# Editing an antibody Fv against a Bacteroidales serine acetyltransferase

The target is serine acetyltransferase from Bacteroidales, possibly a single domain of the protein. The site spans an N-terminal helical stretch and neighbouring loops and strands. All structures and binding outcomes here are computed predictions, not measurements.

Target sequence: MAVKELFTFILSDYQRYKGVMGGVKNIVTYLLFGFDHRFNYCFWLRLASQKNLLFPLAIWMHRRLSKKYGIQIPRRCKIGYGFYIGHGIGIVINGGTVIGNNVNISQFLTIGSNKGTPAVIGDNVYIGPNVCIVEDVHIGNNATIGAGSVCTRRSYRCRRSGESDFVQGTGKIYKRPLRC

Starting Fv: VH: EVQLVESGAEVKKPGASVKVSCKASGYTFLLFRIHWVRQAPGQRLEWMGWIDLIDRKTKYSQKFQDRVTITRDTSASTAYMELSSLRSEDTAIYYCARQNKIVQPGPPPKRLYFLDYWGQGTLVTVSS VL: QSALTQPASVSGSPGQSITISCTGTSSDFGDYGSVSWFQQHPGKAPKLMLYDVSKRASGVSSRFSGSKSGNTASLTISGLQAEDEADYYCSSFTDDDIDVFGGGTKLTVL

The two are predicted to dock like this:
């Protein structure tokens, strides 16, 4: 990813939090005075995802903020533009997970893998709070995953083609913790 | 002052290809999709496809998917639509349009999509 | 590919109100039911009038209003004026990420 493209991703994330187009000054102002740990985490996550002038600092900042905020999204995760975190606590995502464009995630999300292929999340997906997504899960574009859902269908793909692509939580109990 | 400026009118023979350009200004080019819509003389608007300018993903109308290719040049802030194997019925005005997206907050958020700015149109005439 | 259904033509006298309908299937409108309306004068590009069923684009007169009931959206023009004579198109961006346009309605001001 070129440095110009990386900045475009940061701009796209900023727009998700502020609702308006911004520039470098707006981003810096928001980082310093916005007190929005969700955007601050995403900013350093983006910079830590590939080499750039701030890369060593970004690696350190991403590690610090992961511990500080309780958000564990590995820098190697492939995350499309316009990434949004609804509440920034209790989030754990396996590093092999692929996340599409304009995805919303919420607090207490676990995306894990227990000896399978990490999940693939499509574009424009909303993931509600307290969701657990296991290995071999494909979530289609434009899907809404309700709060408390446990997504265990390994080859299931969520779609919006006039059918529900919503997986409702049913209280399924895993006897072992998910590997993340 | 969002503007979309298209290339000039073209005259083509059947079997040829045409490539129409759409130069954007006044906004951050990569953050909006560009759609292509055509209108034959005296007929309805007909959607052809769109391109996501960040990742170059495309979606094409089934009618055109075998013949249309939508691309972009980020350094020039320009989108392109190429239509191949032209026929006389492809004589039309070809428009580019910007797709805006507004996200209203809520669980789940509501995403509103609409074509807010249009190019002036490019007349492509296909005749022997 | 499906198309939204509009009447071919509508006419009215200056000062009257007219309504143009736009009917599709539930899949044509998707979960949000968002509808756009465009005005097109001869030789000109379409101009966005309404989006999200009833929200007016910048600079659009309050004489233009929109509504939707079930799978039928409506554009209402009150206080009809000569410059309102144009073609009107509805559209929807579906859950399959495609755009669907209506067949268009020619508005004649008598």
């Amino acid at each position: 990813m070129a440095v110009k493209e990386l900045f475009t991703f940061i701009l796209s994330d900023y727009q998700r939090y502020k609702g308006v187009m911004g520039g470098v000054k707006n981003i810096v102002t928001y980082l310093l005075f916005g007190f929005d740990h969700r955007f601050n985490y995403c900013f350093w996550l983006r910079l830590a995802s590939q080499k750039n002038l701030l890369f060593p600092l970004a690696i350190w900042m991403h590690r610090r903020l992961s511990k500080k905020y309780g958000i564990q999204i590995p820098r190697r995760c492939k995350i499309g533009y316009g990434f949004y975190i609804g509440h920034g606590i209790g989030i754990v995502i396996n590093g092999g997970t692929v996340i599409g464009n304009n995805v919303n995630i919420s607090q207490f999300l676990t995306i894990g893998s227990n000896k399978g292929t990490p999940a693939v999340i499509g574009d424009n997906v909303y993931i509600g709070p307290n969701v657990c997504i296991v290995e071999d899960v494909h979530i289609g574009n434009n899907a809404t995953i309700g709060a408390g859902s446990v997504c265990t269908r390994r080859s299931y793909r969520c779609r919006r083609s006039g059918e529900s692509d919503f997986v409702q939580g049913t209280g399924k109990i895993y006897k072992r913790p998910l590997r993340c | 002052e969002v503007q979309l400026v298209e290339s000039g009118a073209e005259v083509k023979k059947p079997g040829a290809s045409v490539k129409v350009s759409c130069k954007a200004s006044g906004y951050t080019f990569l953050l909006f999709r560009i759609h292509w819509v055509r209108q034959a003389p005296g007929q309805r608007l007909e959607w052809m496809g769109w391109i996501d300018l960040i990742d170059r993903k495309t979606k094409y109308s089934q009618k055109f998917q075998d013949r249309v290719t939508i691309t972009r040049d980020t350094s020039a802030s320009t989108a392109y639509m190429e239509l191949s194997s032209l026929r006389s019925e492809d004589t039309a005005i070809y428009y580019c349009a910007r797709q805006n997206k507004i996200v209203q907050p809520g669980p789940p958020p509501k995403r509103l999509y609409f074509l807010d700015y249009w190019g002036q149109g490019t007349l492509v005439t296909v005749s022997s | 590919q499906s198309a939204l259904t509009q009447p071919a033509s509508v006419s009215g006298s200056p000062g009257q109100s007219i309504t143009i309908s736009c009917t599709g299937t539930s899949s044509d409108f998707g979960d949000y039911g968002s509808v756009s309306w465009f005005q097109q004068h001869p030789g000109k590009a379409p101009k966005l009038m309404l989006y999200d069923v009833s929200k007016r684009a910048s600079g659009v007169s309050s004489r233009f209003s929109g509504s939707k009931s079930g799978n039928t959206a409506s554009l209402t023009i009150s206080g009809l004026q000569a410059e309102d004579e144009a073609d009107y198109y509805c559209s929807s961006f579906t859950d399959d990420d495609i755009d669907v346009f209506g067949g268009g309605t020619k508005l004649t001001v008598l």

Numbering runs sequentially along each chain. At the start, VH CDR-H1 lies against target Thr8, Ser12 and Met21, while CDR-H2 meets target Tyr81, Asn101 and Asp123, and CDR-H3 reaches an asparagine-rich patch beside target Tyr126. Each variant is made from the parent, the best design so far, and compared with it.

## Variant 1

VH Leu31Met/VH Pro108Leu/VL Asp95Glu ranks level with the parent, which stays. In CDR-H1, Met31 keeps target Ser12 and Met21 and adds Leu11. In CDR-H3, Leu108 retains target Tyr126 but loses Thr144, and VH Pro109 leaves Tyr126. The CDR-L3 edit preserves a backbone hydrogen bond to target Asn142. Gains and losses may cancel.

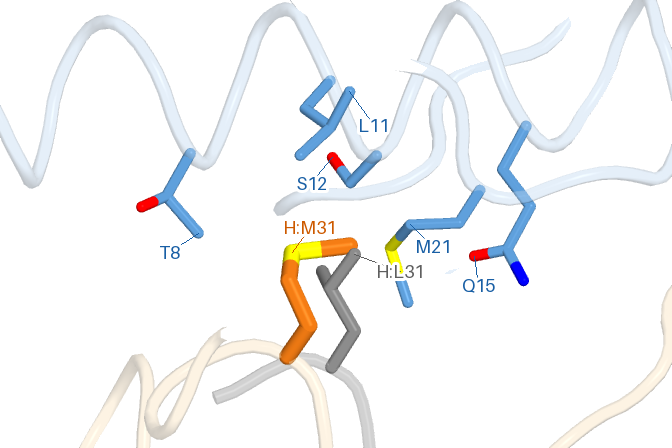
VH Leu31Met near target Leu11, Ser12 and Met21, with the old side chain gray, the new one orange and target residues blue. In every panel, a dashed line is a polar contact in that particular model; the discussion ignores those that don't recur across predictions.

## Variant 2

VH Lys101Tyr/VH Gln104Glu/VL Ala57Pro scores above the parent and replaces it. In CDR-H3, Lys101 hydrogen-bonds to target Asn102 and Asn124; Tyr101 instead rests against Asn102, and nearby VH Val103 gains target Arg16. Neither VH 104 nor VL 57 (CDR-L2) has a steady contact before or after. The aromatic ring may fit better, but no edit can take sole credit.

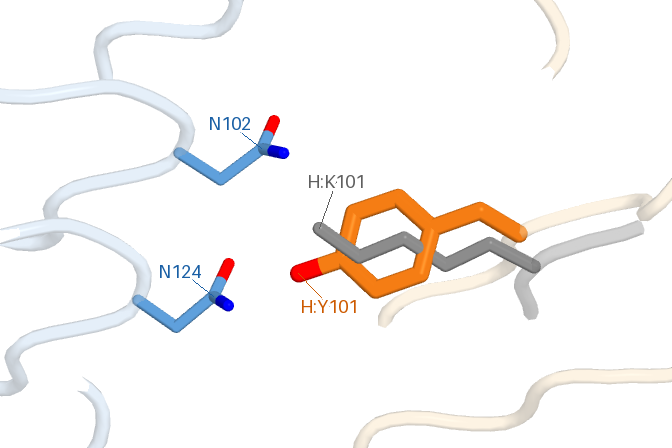
VH Lys101Tyr beside target Asn102 and Asn124.

## Variant 3

VH Tyr101Leu/Tyr113Gly, both in CDR-H3, is expected to be a weaker binder and is dropped. Leu101 only grazes target Asn102, and Gly113 loses a marginal contact with target Asn124. The pose shifts: VH Pro105 gains target Tyr84, but VH Pro108 leaves Tyr126 and VH Arg111 loses its bond to the Asn102 backbone. Removing two rings may leave the loop poorly supported.

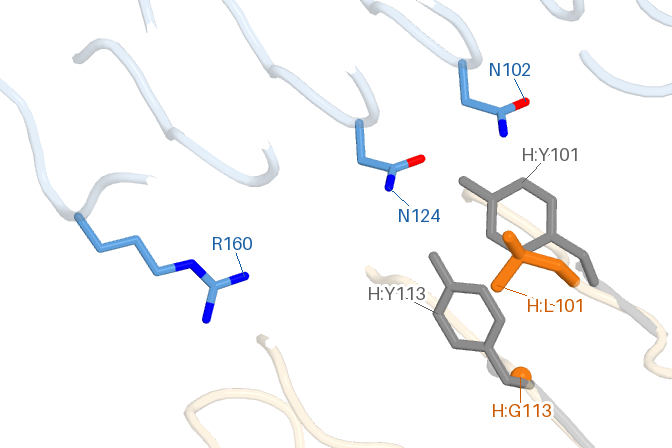
VH Tyr101Leu/Tyr113Gly with target Asn102, Asn124 and Arg160.

## Variant 4

With VH Asp55Asn in CDR-H2, the design ranks far lower and is discarded. Asp55 hydrogen-bonds to target Asn101, whereas the variant has no reliable placement. Asparagine is nearly the same size, which suggests that the carboxylate's charge or its two acceptor oxygens matter.

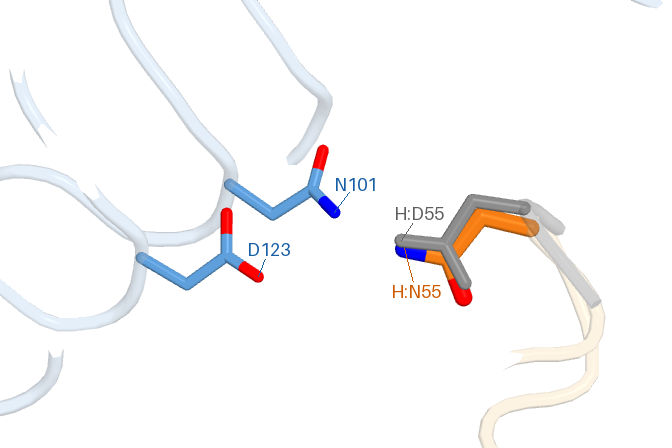
VH Asp55Asn near target Asn101 and Asp123.

## Variant 5

VH Thr28Ser/Leu31Phe/Phe32Leu, all in CDR-H1, scores far below the parent, which is retained. In the parent, Leu31 sits against target Leu11, Ser12 and Met21, Phe32 also meets Met21, and Thr28 lies at the fringe. The variant's position is uncertain. Exchanging ring and branched side chains may spoil the hydrophobic fit.

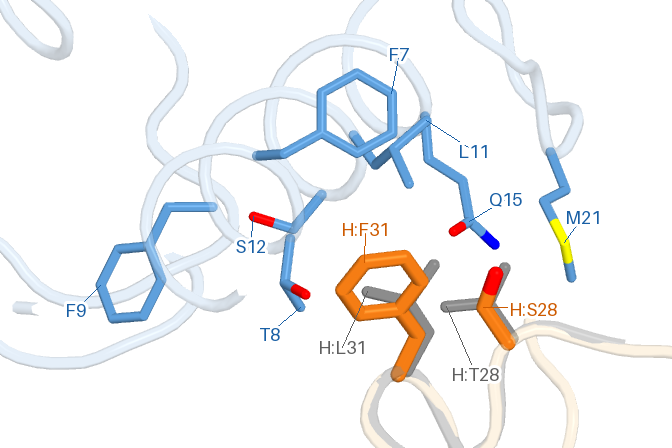
VH Leu31Phe/Thr28Ser laid onto the parent's pose, near target Thr8, Leu11, Ser12 and Met21.

## Variant 6

VH Tyr27Ile is expected to be a much weaker binder and is set aside. Tyr27 merely brushes target Met21; Ile27 makes no steady contact, and the pose moves. So small a lost contact does not explain the result, but the ring may help shape CDR-H1.

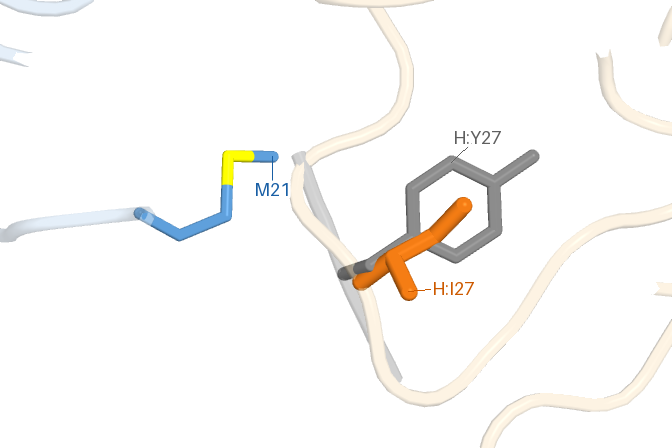
VH Tyr27Ile beside target Met21.

## Variant 7

VH Tyr101Val ranks much lower, so the parent stands. Val101 loses target Asn102, the pose changes, and VH Val103 comes off target Arg16. This single edit shows that the position matters. As with leucine, an aliphatic side chain seems unable to replace the ring's reach and surface.

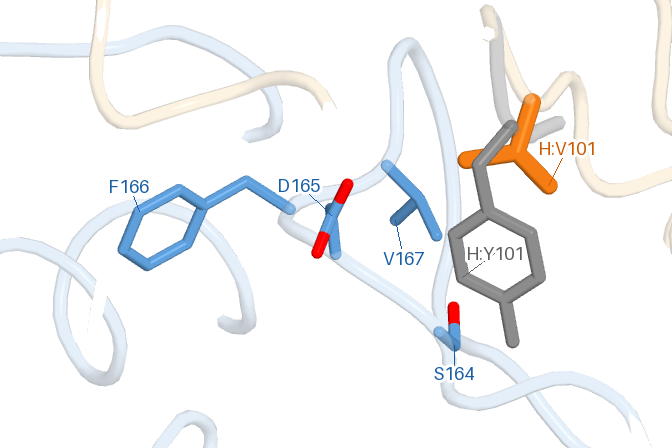
VH Tyr101Val, with the parent laid onto the new pose, near target Ser164, Asp165, Phe166 and Val167.

## Variant 8

Combining VH Tyr27Arg/VH Pro109Gly/VL Asp31Leu gives a design that scores far below the parent and is not kept. No dependable pose emerges. The edits remove the CDR-H1 tyrosine again, along with a CDR-H3 proline lying against target Tyr126, and glycine could loosen that loop. VL Asp31, in CDR-L1, has no steady contact to lose.

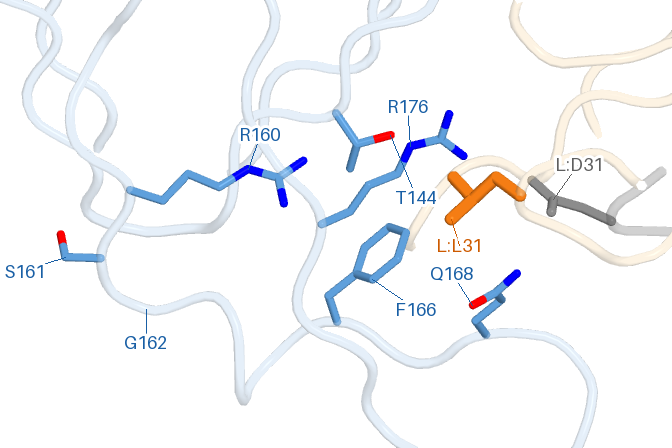
VL Asp31Leu near target Thr144, Arg160 and Phe166.

## Variant 9

VH Leu30Val/Val103Tyr ranks lower and is dropped. In CDR-H1, Val30 still touches target Thr8. In CDR-H3, Tyr103 keeps target Arg16 and adds packing and a hydrogen bond with Asn104. However, VH Arg111 loses its own bond to Asn104, and VH Pro108 leaves target Tyr126. The larger ring may displace its neighbours.

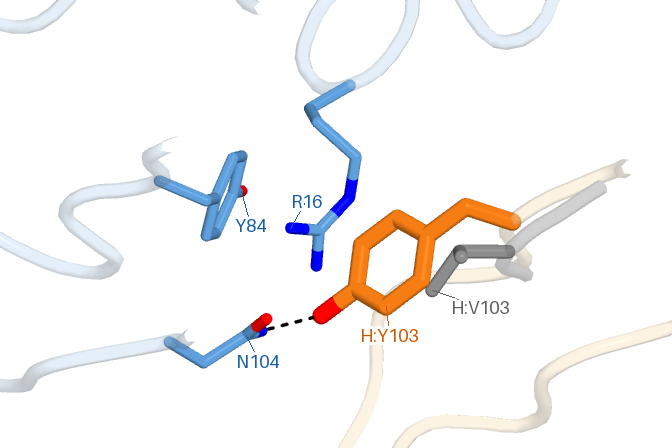
VH Val103Tyr with target Arg16, Tyr84 and Asn104.

## Variant 10

For VH Arg111Ser/VL Thr94Trp/VL Asp97Tyr, the expectation is a far weaker binder, and the parent stays. Although close to the like-charged target Arg16, VH Arg111 hydrogen-bonds to Asn104 and the Asn102 backbone and lies against Asn124. Serine is probably too short for this role. The two CDR-L3 edits add bulk where there is little or no contact. With the variant's placement unresolved, the cause remains open.

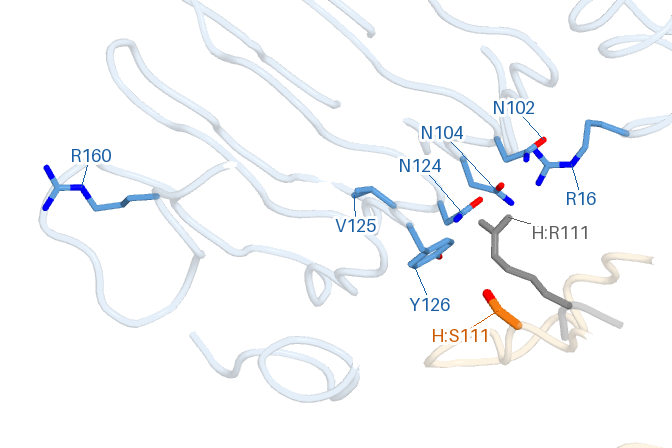
VH Arg111Ser among target Arg16, Asn102, Asn104 and Asn124.

## Variant 11

VH Asp52Thr/VL Asp31Pro/VL Thr94Glu scores well below the parent and is discarded. It cannot be placed with confidence. Of the residues replaced, only Asp52 in CDR-H2 steadily engages the target, through packing and a hydrogen bond with Tyr81. Losing that carboxylate is a plausible cause, though proline could also distort CDR-L1.

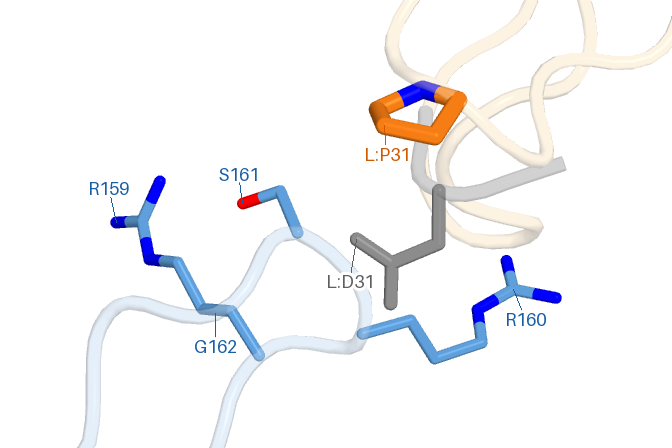
VL Asp31Pro laid onto the parent's pose, near target Arg159, Arg160, Ser161 and Gly162.

## Variant 12

VH Ile54Leu, in CDR-H2, is expected to be a stronger binder and becomes the parent. Leu54 keeps isoleucine's contacts with target Thr8, Phe9 and Tyr81 and adds Glu5. VH framework residue Arg72 also forms a salt bridge with Glu5. Moving the branch point outward apparently seats the loop better against the helix.

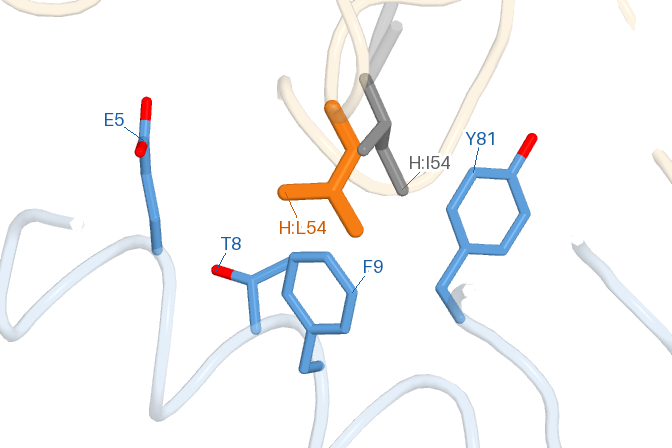
VH Ile54Leu with target Glu5, Thr8, Phe9 and Tyr81.

## Variant 13

VH Gln99Ala/VL Asp31Arg ranks higher and is carried forward. Unlike the short aspartate, VL Arg31 reaches target Asn142, lying against it and forming a hydrogen bond. VH 99, in CDR-H3, has no steady contact in either form. The pose shifts: VH Tyr101 trades target Asn102 for packing with Gln15 and Met21 plus a hydrogen bond to Gln15, while VH Leu31 leaves Ser12 and Met21. Either edit could drive the rearrangement.

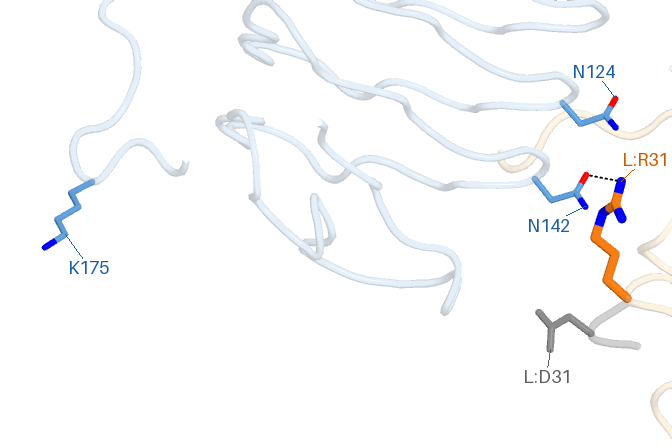
VL Asp31Arg near target Asn124, Asn142 and Lys175.

## Variant 14

VH Leu31Phe/Asp52Glu scores far below the parent and is not adopted. The parent's Leu31 rests on target Thr8 and Leu11, and Asp52 bonds to target Tyr81; the variant finds no convincing pose. Phenylalanine may crowd the helix, or glutamate may overshoot Tyr81 despite keeping the charge.

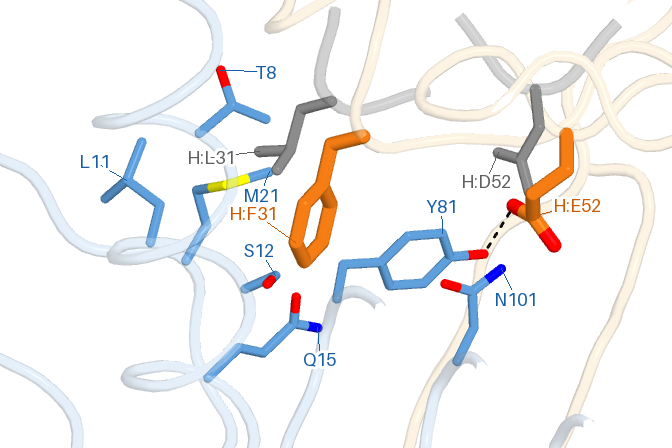
VH Leu31Phe/Asp52Glu near target Thr8, Leu11 and Tyr81.

## Variant 15

VH Asp55Ser/Pro108Phe/Arg111Tyr ranks far lower, leaving the parent in place. Phe108 gains target Tyr126, and Tyr111 leaves target Tyr81 to hydrogen-bond with Asn104 and the Asn102 backbone. In the shifted pose, VH Arg56 pairs with target Glu5 and VH Leu31 regains Ser12 and Met21. But Ser55 loses the bond to target Asn101, and VH Tyr101 loses Gln15 and Met21. These losses appear to outweigh the new contacts.

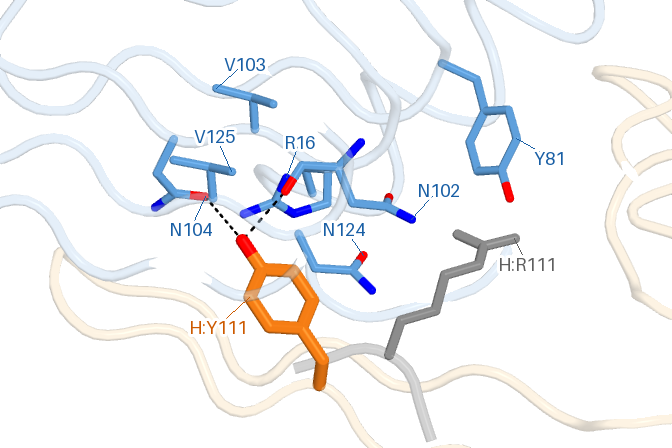
VH Arg111Tyr with target Tyr81, Asn102, Asn104 and Asn124.

## What the target wants

The best design is variant 13, which ranks far higher than the start and has a confidently predicted interface. It carries VH Ile54Leu/Gln99Ala/Lys101Tyr/Gln104Glu and VL Asp31Arg/Ala57Pro.

Final Fv: VH: EVQLVESGAEVKKPGASVKVSCKASGYTFLLFRIHWVRQAPGQRLEWMGWIDLLDRKTKYSQKFQDRVTITRDTSASTAYMELSSLRSEDTAIYYCARANYIVEPGPPPKRLYFLDYWGQGTLVTVSS VL: QSALTQPASVSGSPGQSITISCTGTSSDFGRYGSVSWFQQHPGKAPKLMLYDVSKRPSGVSSRFSGSKSGNTASLTISGLQAEDEADYYCSSFTDDDIDVFGGGTKLTVL

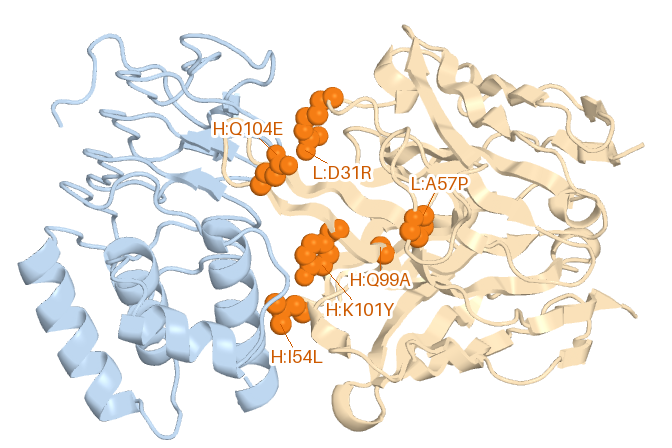
The final complex, with the target pale blue, the binder pale orange and side chains changed from the start as orange spheres.

The predictions favor hydrophobic side chains along the target's N-terminal stretch: VH Leu30 at Lys4 and Glu5, Leu31 at Thr8 and Leu11, Phe32 at Met21, and Leu54 between the helix and Tyr81. Around these, they favor short carboxylates at VH 52 and 55 for target Tyr81 and Asn101, with VH Lys57 and Arg72 pairing with target Asp123 and Glu5.

In CDR-H3, the preferred design places Tyr101 against target Gln15 and Met21, a compact Val103 against Arg16, Pro107 and Pro109 against Tyr126, and Arg111 against Tyr81. VL Arg31 and Asp95 hold target Asn142.

The clearest edits to avoid, each tested alone, are VH Asp55Asn, Tyr27Ile and Tyr101Val. Phenylalanine at VH 31 and replacements of VH Asp52 or Arg111 also look unfavorable, though these appear only alongside other edits.